# Designing a minibinder against RimM

The binder covered a surface of the gammaproteobacterial ribosome maturation factor RimM centered on an exposed strand edge, target E61 to R66. To one side lay a nonpolar patch formed by target L36 and P37. To the other, the target loop carrying Y14, R17 and W19 joined R64 and R66 in a basic, aromatic surface.

Target sequence: MADRIVVGKVRSPYGIRGWVWMDSFTDNPASVFEWLPWILTREADRLGRGIAVEQIETAPEIWRVRNKGYVVKLVGFSDRASVEALVNCLIEVGKSHLPQLSCDEFYWRDLEGCRVETVNKRVLGVVKQVIQTGANDVLVVRGDTDSIDQKERLVPFTRKTVPNIDLPKRLIRVDWDPDFL

Starting binder, 73 residues: QNKIFREQNEKFEYTLTVIIRGGRTSLYFTAHALIEDEGEDEEEESEEFKKEREEYRKIFLEKAKKWLEELSQ

Backbone model:
């Protein structure tokens, strides 16, 4: 009876201060860092072979992309010797993440329907959908009768362009020129 | 059921993940480094980069506390 799924694998140590290389097995590889906590297990133990190894609960403290994959500092591990014991462990997360593992549309659904105004309080409309482009997401904002016009605009979803999101009020502020499309 | 609060500056994106399960609440603070550290390819994190990350973590924590208070209402 397994209440967890495999979403990645610990690879070699990276440096001497508790960082490791890791593989993500998810469609959106960075999503694994949002699914917490992580349970590290030996592959043999999962298949019921050999002597059971302790399951270790941990989480990413900081991670970043390198050209060959991901490196992560694991909570509770501060030296190379301690993470060498983790090499080839599987990374498991609870099955409660299953809908989120198929896509990240849960938090994009929170943006759909939000009202969009510029920082100068010009009303651009409502978020119709969020398009994932691989580099940054794009908000599709459609004007309505309460907007400056009824045009559809593509607004980059970046920290520079979208400085403020107030989900309780269903409002997104954008630093965006309304005359761009 | 997870709730997420996320903020960033030019170098770091911090995420607070709140997990409520069986009457227990777990909080996880995770940083994503958005830019390259000046160190060599094999260097985990320079002392300067770590200091900057820890300074921003404090700023992030104050905002996260306000967000948590709003959730409890």
């Amino acid at each position: 009876m397994a209440d967890r799924i495999v979403v990645g694998k610990v690879r070699s140590p990276y440096g001497i201060r508790g960082w490791v290389w890791m593989d993500s097995f998810t469609d959106n590889p960075a999503s694994v860092f949002e699914w917490l906590p992580w349970i590290l297990t030996r592959e043999a133990d999962r298949l019921g072979r050999g002597i059971a190894v302790e399951q270790i609960e941990t989480a990413p403290e900081i991670w970043r992309v390198r050209n060959k994959g991901y490196v992560v500092k694991l909570v509770g591990f501060s030296d190379r010797a301690s993470v060498e014991a983790l090499v080839n462990c599987l990374i498991e997360v609870g099955k409660s993440h299953l809908p989120q593992l198929s896509c990240d549309e849960f938090y994009w659904r929170d943006l759909e329907g939000c009202r969009v105004e510029t920082v100068n309080k010009r009303v651009l409309g409502v978020v119709k959908q969020v398009i994932q482009t691989g580099a940054n997401d794009v908000l599709v904002v459609r004007g309505d009768t309460d907007s400056i016009d009824q045009k559809e605009r593509l607004v980059p979803f970046t920290r520079k362009t979208v400085p403020n999101i107030d989900l309780p009020k269903r409002l997104i502020r954008v630093d965006w020129d309304p005359d761009f499309l | 059921q997870n709730k997420i609060f996320r903020e960033q500056n030019e170098k770091f994106e911090y995420t607070l993940t709140v997990i409520i399960r069986g009457g227990r609440t777990s909080l996880y603070f995770t940083a994503h480094a958005l830019i390259e550290d000046e160190g060599e390819d094999e260097e985990e994190e320079s002392e300067e980069f770590k200091k900057e990350r820890e300074e921003y973590r404090k700023i992030f924590l104050e905002k996260a506390k306000k967000w948590l208070e709003e959730l409890s209402q």

The starting binder paired its third strand with the target's edge and laid an acidic loop across the basic surface. Each round tested replacements on the parent sequence, the best design up to that point. All structures and outcomes here were predicted, not measured.

## Round 1: E45M

In silico, E45M should sharply lower affinity for the target. Binder E45 had rested against target W19, but the methionine variant could not be placed reliably. The nearby target arginines may favor an acid here. The starting design remained the parent sequence.

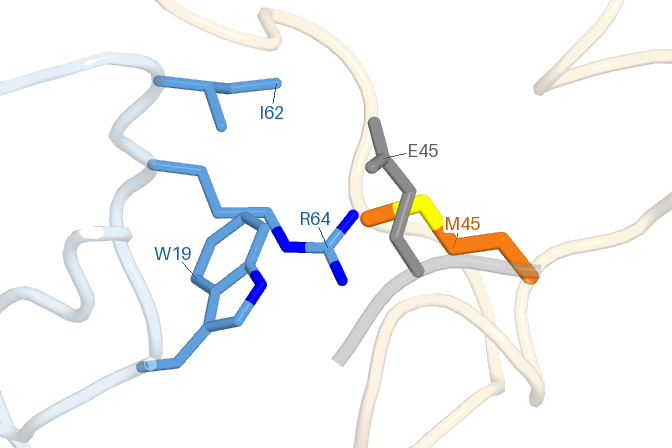
E45M overlaid on the parent's pose near target W19, I62 and R64, with the old side chain gray, the new one orange and target residues blue. Dashes in these pictures mark polar contacts in a single prediction; the discussion ignores those that don't recur across predictions.

## Round 2: R6K+E43D

Modeling suggested that, upon R6K+E43D, the binder gained affinity. Binder K6 kept the salt bridge to target E34 and added contact with E105. Binder E43 had bonded through its backbone to target Y14, R64 and R66. In a shifted pose, the shorter D43 instead bridged to target R17 and hydrogen-bonded to the I16 and R17 backbone. Either replacement could have been responsible, and both were carried forward.

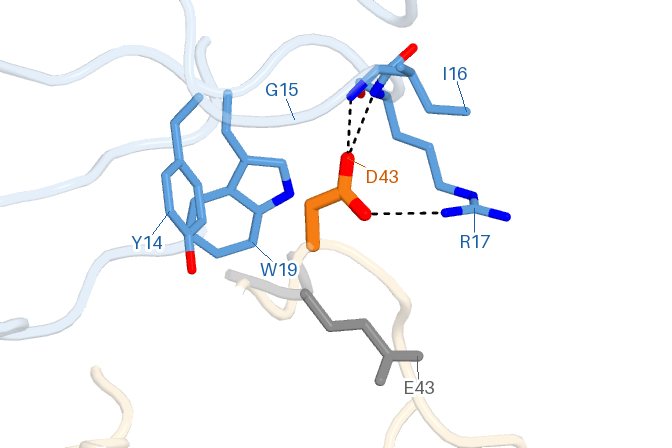
E43D beside target Y14, G15, I16, R17 and W19.

## Round 3: I4T+Y28S

In this model, I4T+Y28S appeared to leave the binder much worse at binding, with no dependable pose. Binder I4 had touched target E105, while binder Y28 had covered target L36, P37 and A59 and hydrogen-bonded to E57. Stripping the ring from that nonpolar patch was a plausible cause, though untested alone. The pair was dropped.

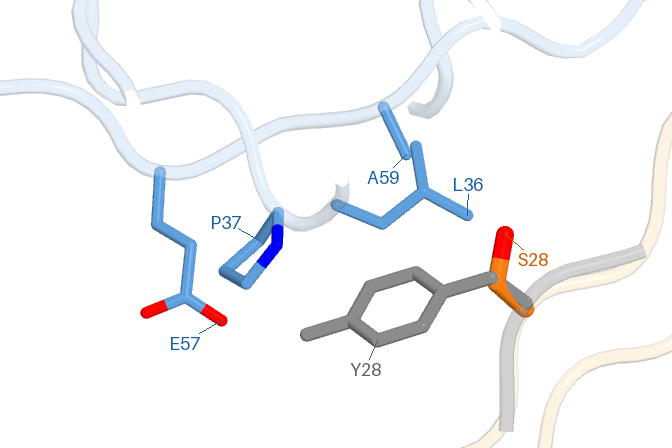
Y28S overlaid on the parent's pose near target L36, P37, E57 and A59.

## Round 4: N2R+F29L

By prediction, N2R+F29L should raise affinity. Binder N2 had no stable contact, whereas R2 formed a salt bridge with target E34 and hydrogen-bonded to its backbone. Binder position 29 only grazed target P60 and E61, before and after. As the pose shifted, binder E44 settled against target Y14 and G15, and D43 gave up its bonds to the I16 and R17 backbone. Both replacements were kept, their contributions unresolved.

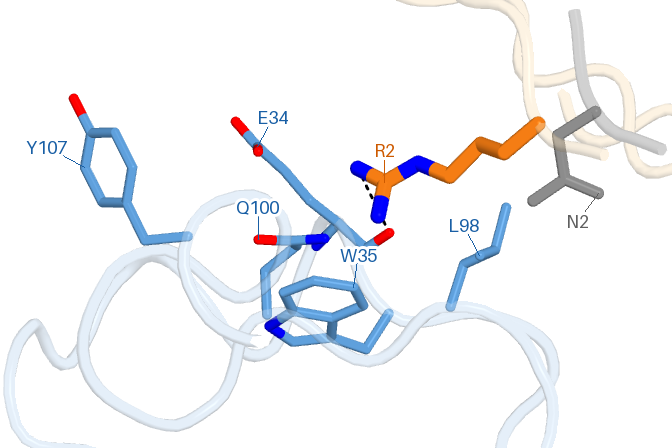
N2R near target E34, W35, L98, Q100 and Y107.

## Round 5: R2Q

Upon R2Q, the binder retained its modeled affinity. Glutamine kept the hydrogen bond to the target E34 backbone but lost the salt bridge, suggesting that this charge pair added little. The parent sequence kept R2.

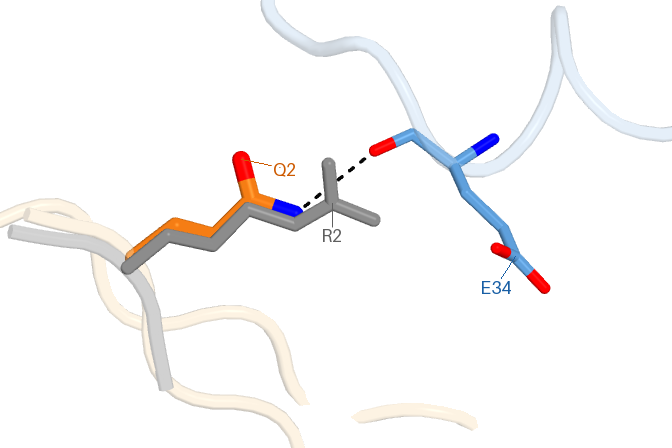
R2Q near target E34, with the old binder overlaid on the new pose.

## Round 6: L29K+E45D

L29K+E45D appeared to leave the binder far poorer at binding in the model, and no trustworthy pose emerged. Binder L29 had scarcely reached the target, so lysine may have disturbed the binder's own fold. Aspartate kept the charge of binder E45 but may have been too short to reach target W19. Neither was tested alone or kept.

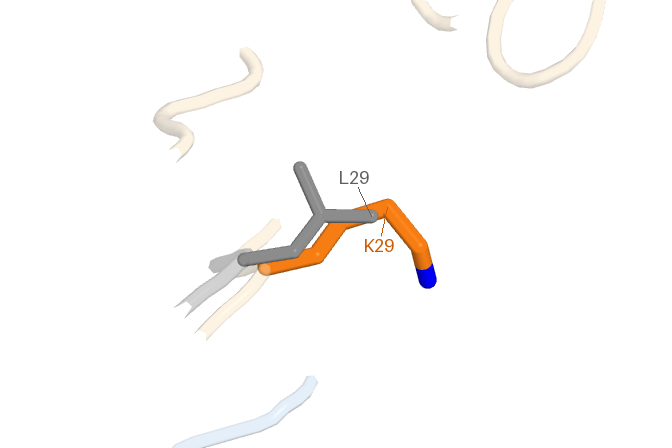
L29K, with no target residue close enough to draw.

## Round 7: K50I

In silico, K50I should increase affinity. Binder K50, in the helix, had no lasting target contact, and I50 only brushed target R17, while binder E47 lost its salt bridge to that arginine. These contacts did not explain the gain, although removing a positive charge near a basic surface may have helped. K50I joined the parent sequence.

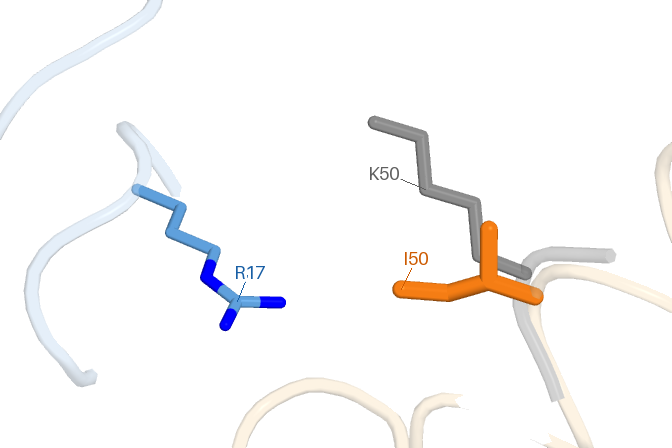
K50I near target R17.

## Round 8: R2Q+A33E

Modeling suggested that the binder lost affinity upon R2Q+A33E. Binder position 2 lost its bond to the target E34 backbone. Binder E33 preserved alanine's backbone pairing with target W63 and added a salt bridge to R64. However, the pose moved, parting binder E44 from target Y14 and G15, and binder D41 lost its bridge to target R66. The pair was discarded.

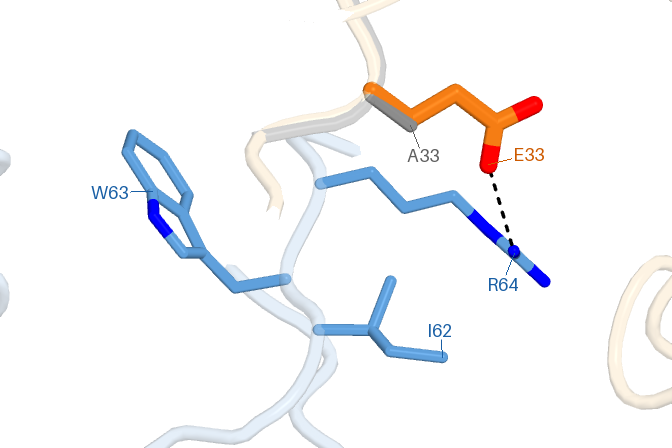
A33E beside target I62, W63 and R64.

## Round 9: A33E

In this model, A33E alone also appeared to weaken binding. The bridge to target R64 formed again, and binder E44 again left target Y14 and G15. This replacement therefore sufficed for a loss, perhaps because a longer side chain beside target R64 displaced the acidic loop. Alanine stayed.

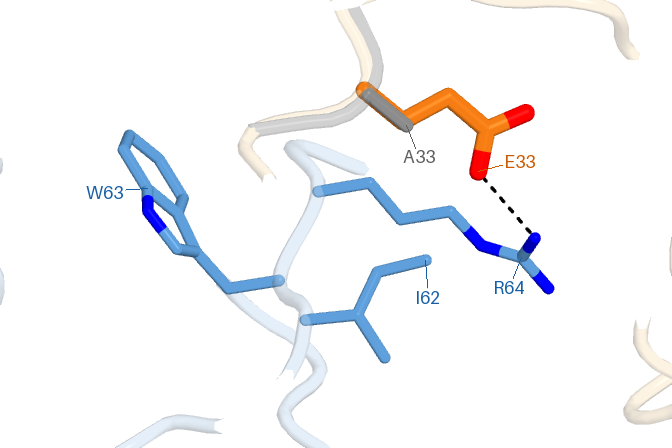
A33E alone, beside target I62, W63 and R64.

## Round 10: R21E

R21E should lower affinity, according to the prediction. Binder R21 had skimmed target S96 and H97, and glutamate gained a hydrogen bond to H97. The binder shifted, however, losing its D41 bridge to target R66 and its E44 contacts with target Y14 and G15. One peripheral bond apparently could not compensate, and R21 was retained.

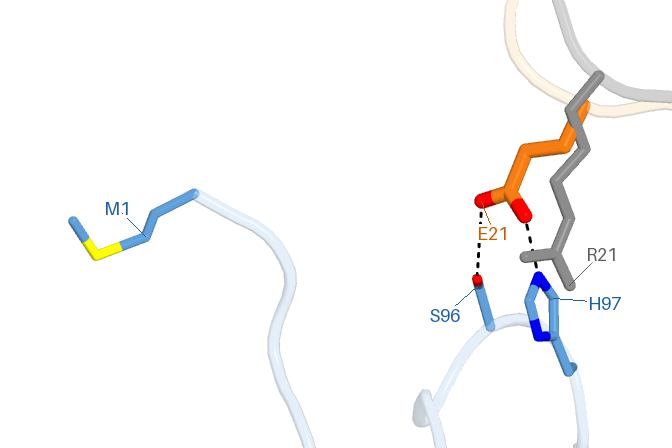
R21E near target M1, S96 and H97.

## Round 11: R2H+R53E

Modeling indicated that, upon R2H+R53E, the binder held its affinity. Binder H2 lacked arginine's bond to the target E34 backbone, and binder E53 only grazed target I62, against which R53 had lain. Both contacts seemed dispensable, though binder E45 gained a possibly offsetting contact with target R17. The parent sequence was unchanged.

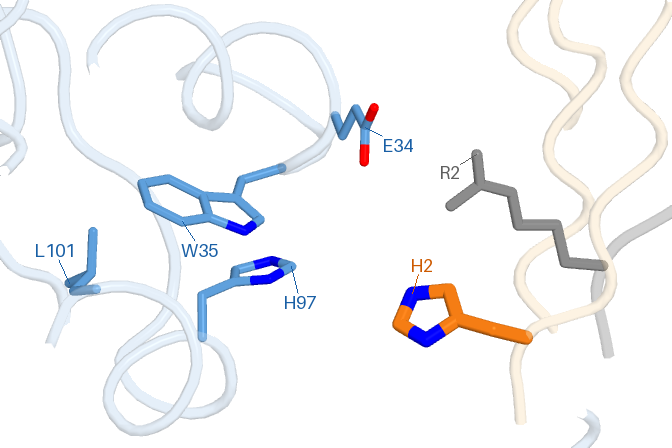
R2H near target E34, W35, H97 and L101.

## Round 12: R53Y

In the model, R53Y appeared to leave the binder worse at binding. Tyrosine kept contact with target I62 and added packing and a hydrogen bond with E61, but binder E44 lost contacts with target Y14 and R17. Since glutamate had been tolerated here, the rigid ring probably drove the shift in pose. It was not adopted.

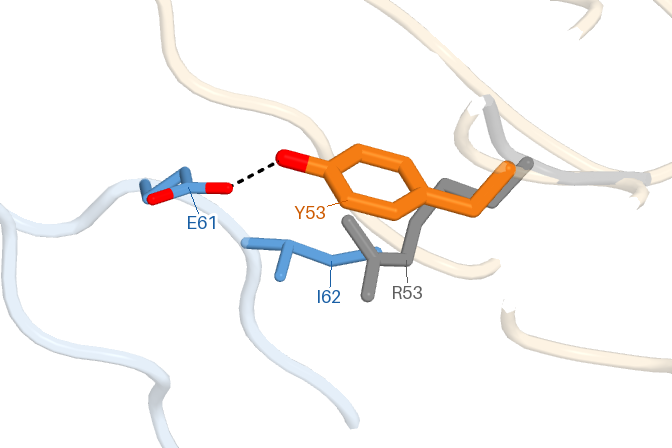
R53Y near target E61 and I62, with the old binder overlaid on the new pose.

## Round 13: A31I

In silico, A31I should reduce affinity. Like alanine, binder I31 paired with the backbone of target E61 and W63 and touched I62. Its branched bulk may have forced the accompanying shift, which drew binder E44 away from target Y14, G15 and I16. The parent sequence kept A31.

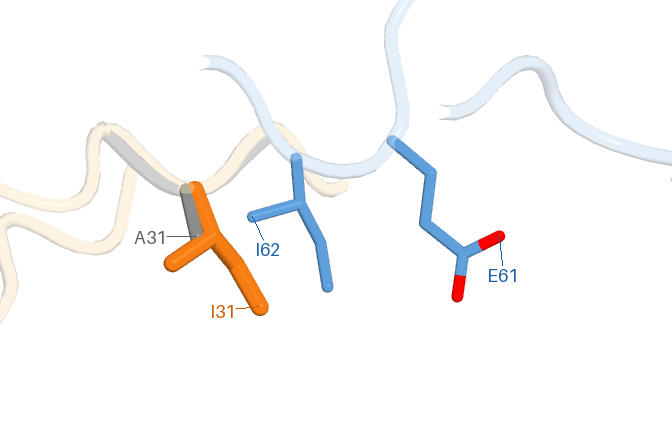
A31I beside target E61 and I62.

## Round 14: E40W+E45R

Upon E40W+E45R, the binder lost much of its predicted affinity. Binder position 40 remained marginal, with tryptophan just brushing target R64 and R66. Binder R45 lost glutamate's contact with target W19, and binder D41 and E44 also shed contacts. Removing two acids and adding a base plausibly suited this arginine-rich surface poorly. Neither replacement was kept.

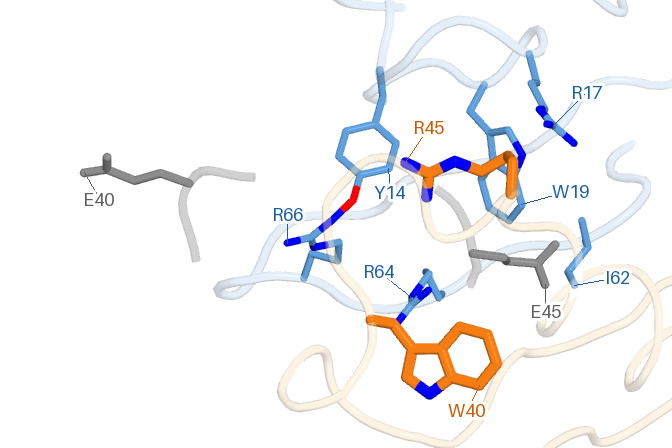
E45R and E40W near target Y14, R17, W19, I62, R64 and R66.

## Round 15: R2Q+E44D

In this model, R2Q+E44D appeared to leave the binder no better or worse at binding. Binder Q2 hardly reached target E34. Binder D44 reproduced glutamate's contacts with target Y14 through R17, W19 and R64, and added a salt bridge to R17, while binder D41 lost its bridge to target R66. Either acid seemed to fit position 44, and the parent sequence stood.

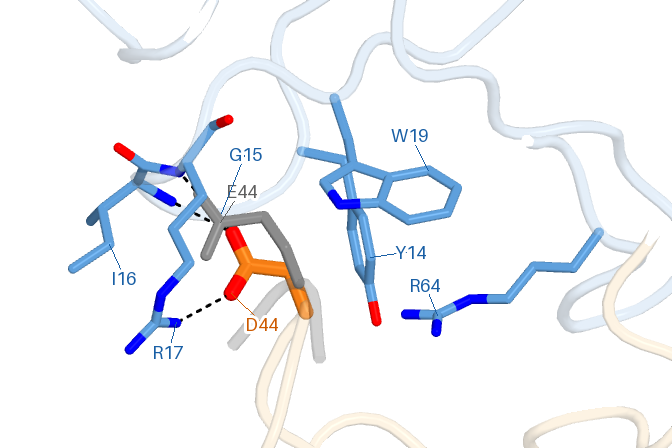
E44D among target Y14, G15, I16, R17, W19 and R64, with the old binder overlaid on the new pose.

## Round 16: A33Q+E36D

By computation, A33Q+E36D should lower affinity. Binder Q33 added a hydrogen bond to target R64, and binder position 36 traded contact with target V65 for a bridge to R66. Binder E44 again left target Y14 and G15. The resemblance to A33E suggested that size at position 33 mattered, though E36D could have contributed. Both were dropped.

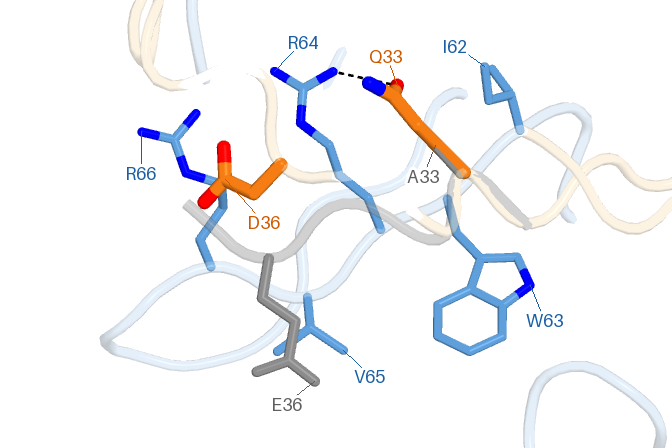
A33Q and E36D along target I62 to R66.

## Round 17: D37Y+E44R

Modeling suggested that, upon D37Y+E44R, the binder's affinity fell steeply. Binder D37 had bridged target R64 and R66 and paired with the V65 and N67 backbone, whereas tyrosine only grazed R64. Binder R44 kept only the contact with target Y14. Each replacement removed an acid facing arginines, so either could have been costly. Neither was retained.

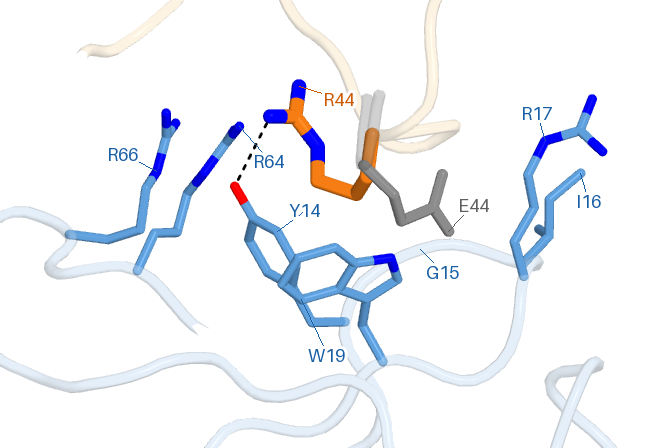
E44R near target Y14 to R17, W19, R64 and R66.

## Round 18: R2H+I19M

In the model, R2H+I19M appeared to leave binding about the same. Binder H2 again made no stable contact in place of the bond to target E34. Binder M19 lay against target L36 as isoleucine had, suggesting that either nonpolar side chain served. The parent sequence stayed as it was.

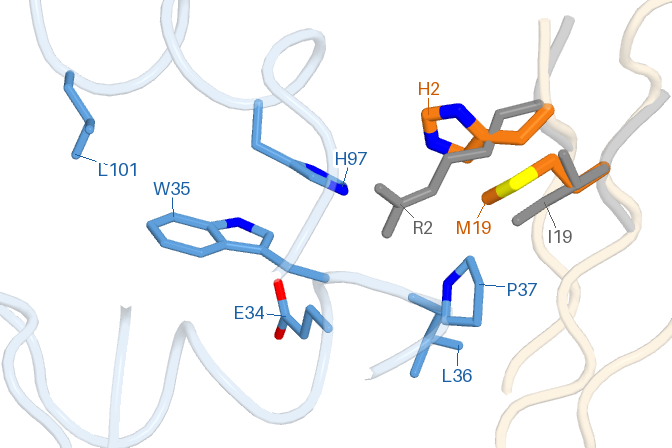
R2H and I19M near target E34, W35, L36, P37, H97 and L101.

## What the predictions favored

The best design came from round 7 and carried N2R+R6K+F29L+E43D+K50I. Its interface was confidently modeled, and it was predicted to bind far better than the start.

Final binder: QRKIFKEQNEKFEYTLTVIIRGGRTSLYLTAHALIEDEGEDEDEESEEFIKEREEYRKIFLEKAKKWLEELSQ

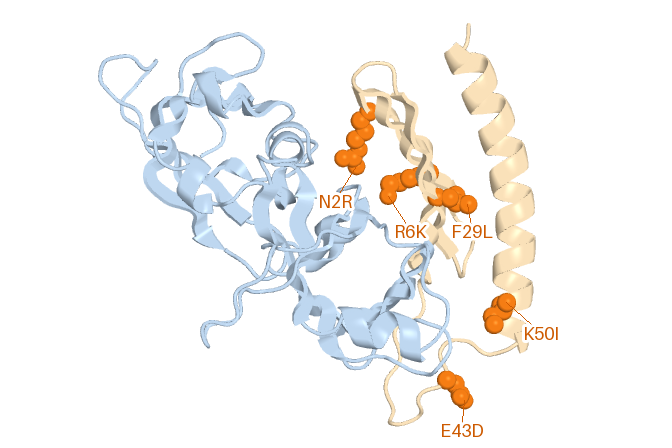
The final complex, with the target pale blue, the binder pale orange and side chains that differ from the start as orange spheres.

The predictions favored backbone pairing with target E61 and W63 through small residues, namely alanine at binder positions 31 and 33. Binder T17, I19 and Y28 covered target L36, with methionine tolerated at 19 and the aromatic ring at 28 probably worth keeping. Binder K6 paired with target E34, while position 2 was permissive.

The basic surface favored an acidic loop: binder D37 and D41 at the target's R64 and R66, glutamate or aspartate at binder 44 against target Y14 through W19, and glutamate at binder 45 beside target W19. Isoleucine was preferred to lysine at binder 50.

The models argued against positive charge in that loop, larger residues at binder 31 and 33, tyrosine at 53 and glutamate at 21. New polar bonds repeatedly failed to improve predicted binding when they came with a shift that loosened binder E44 from the target.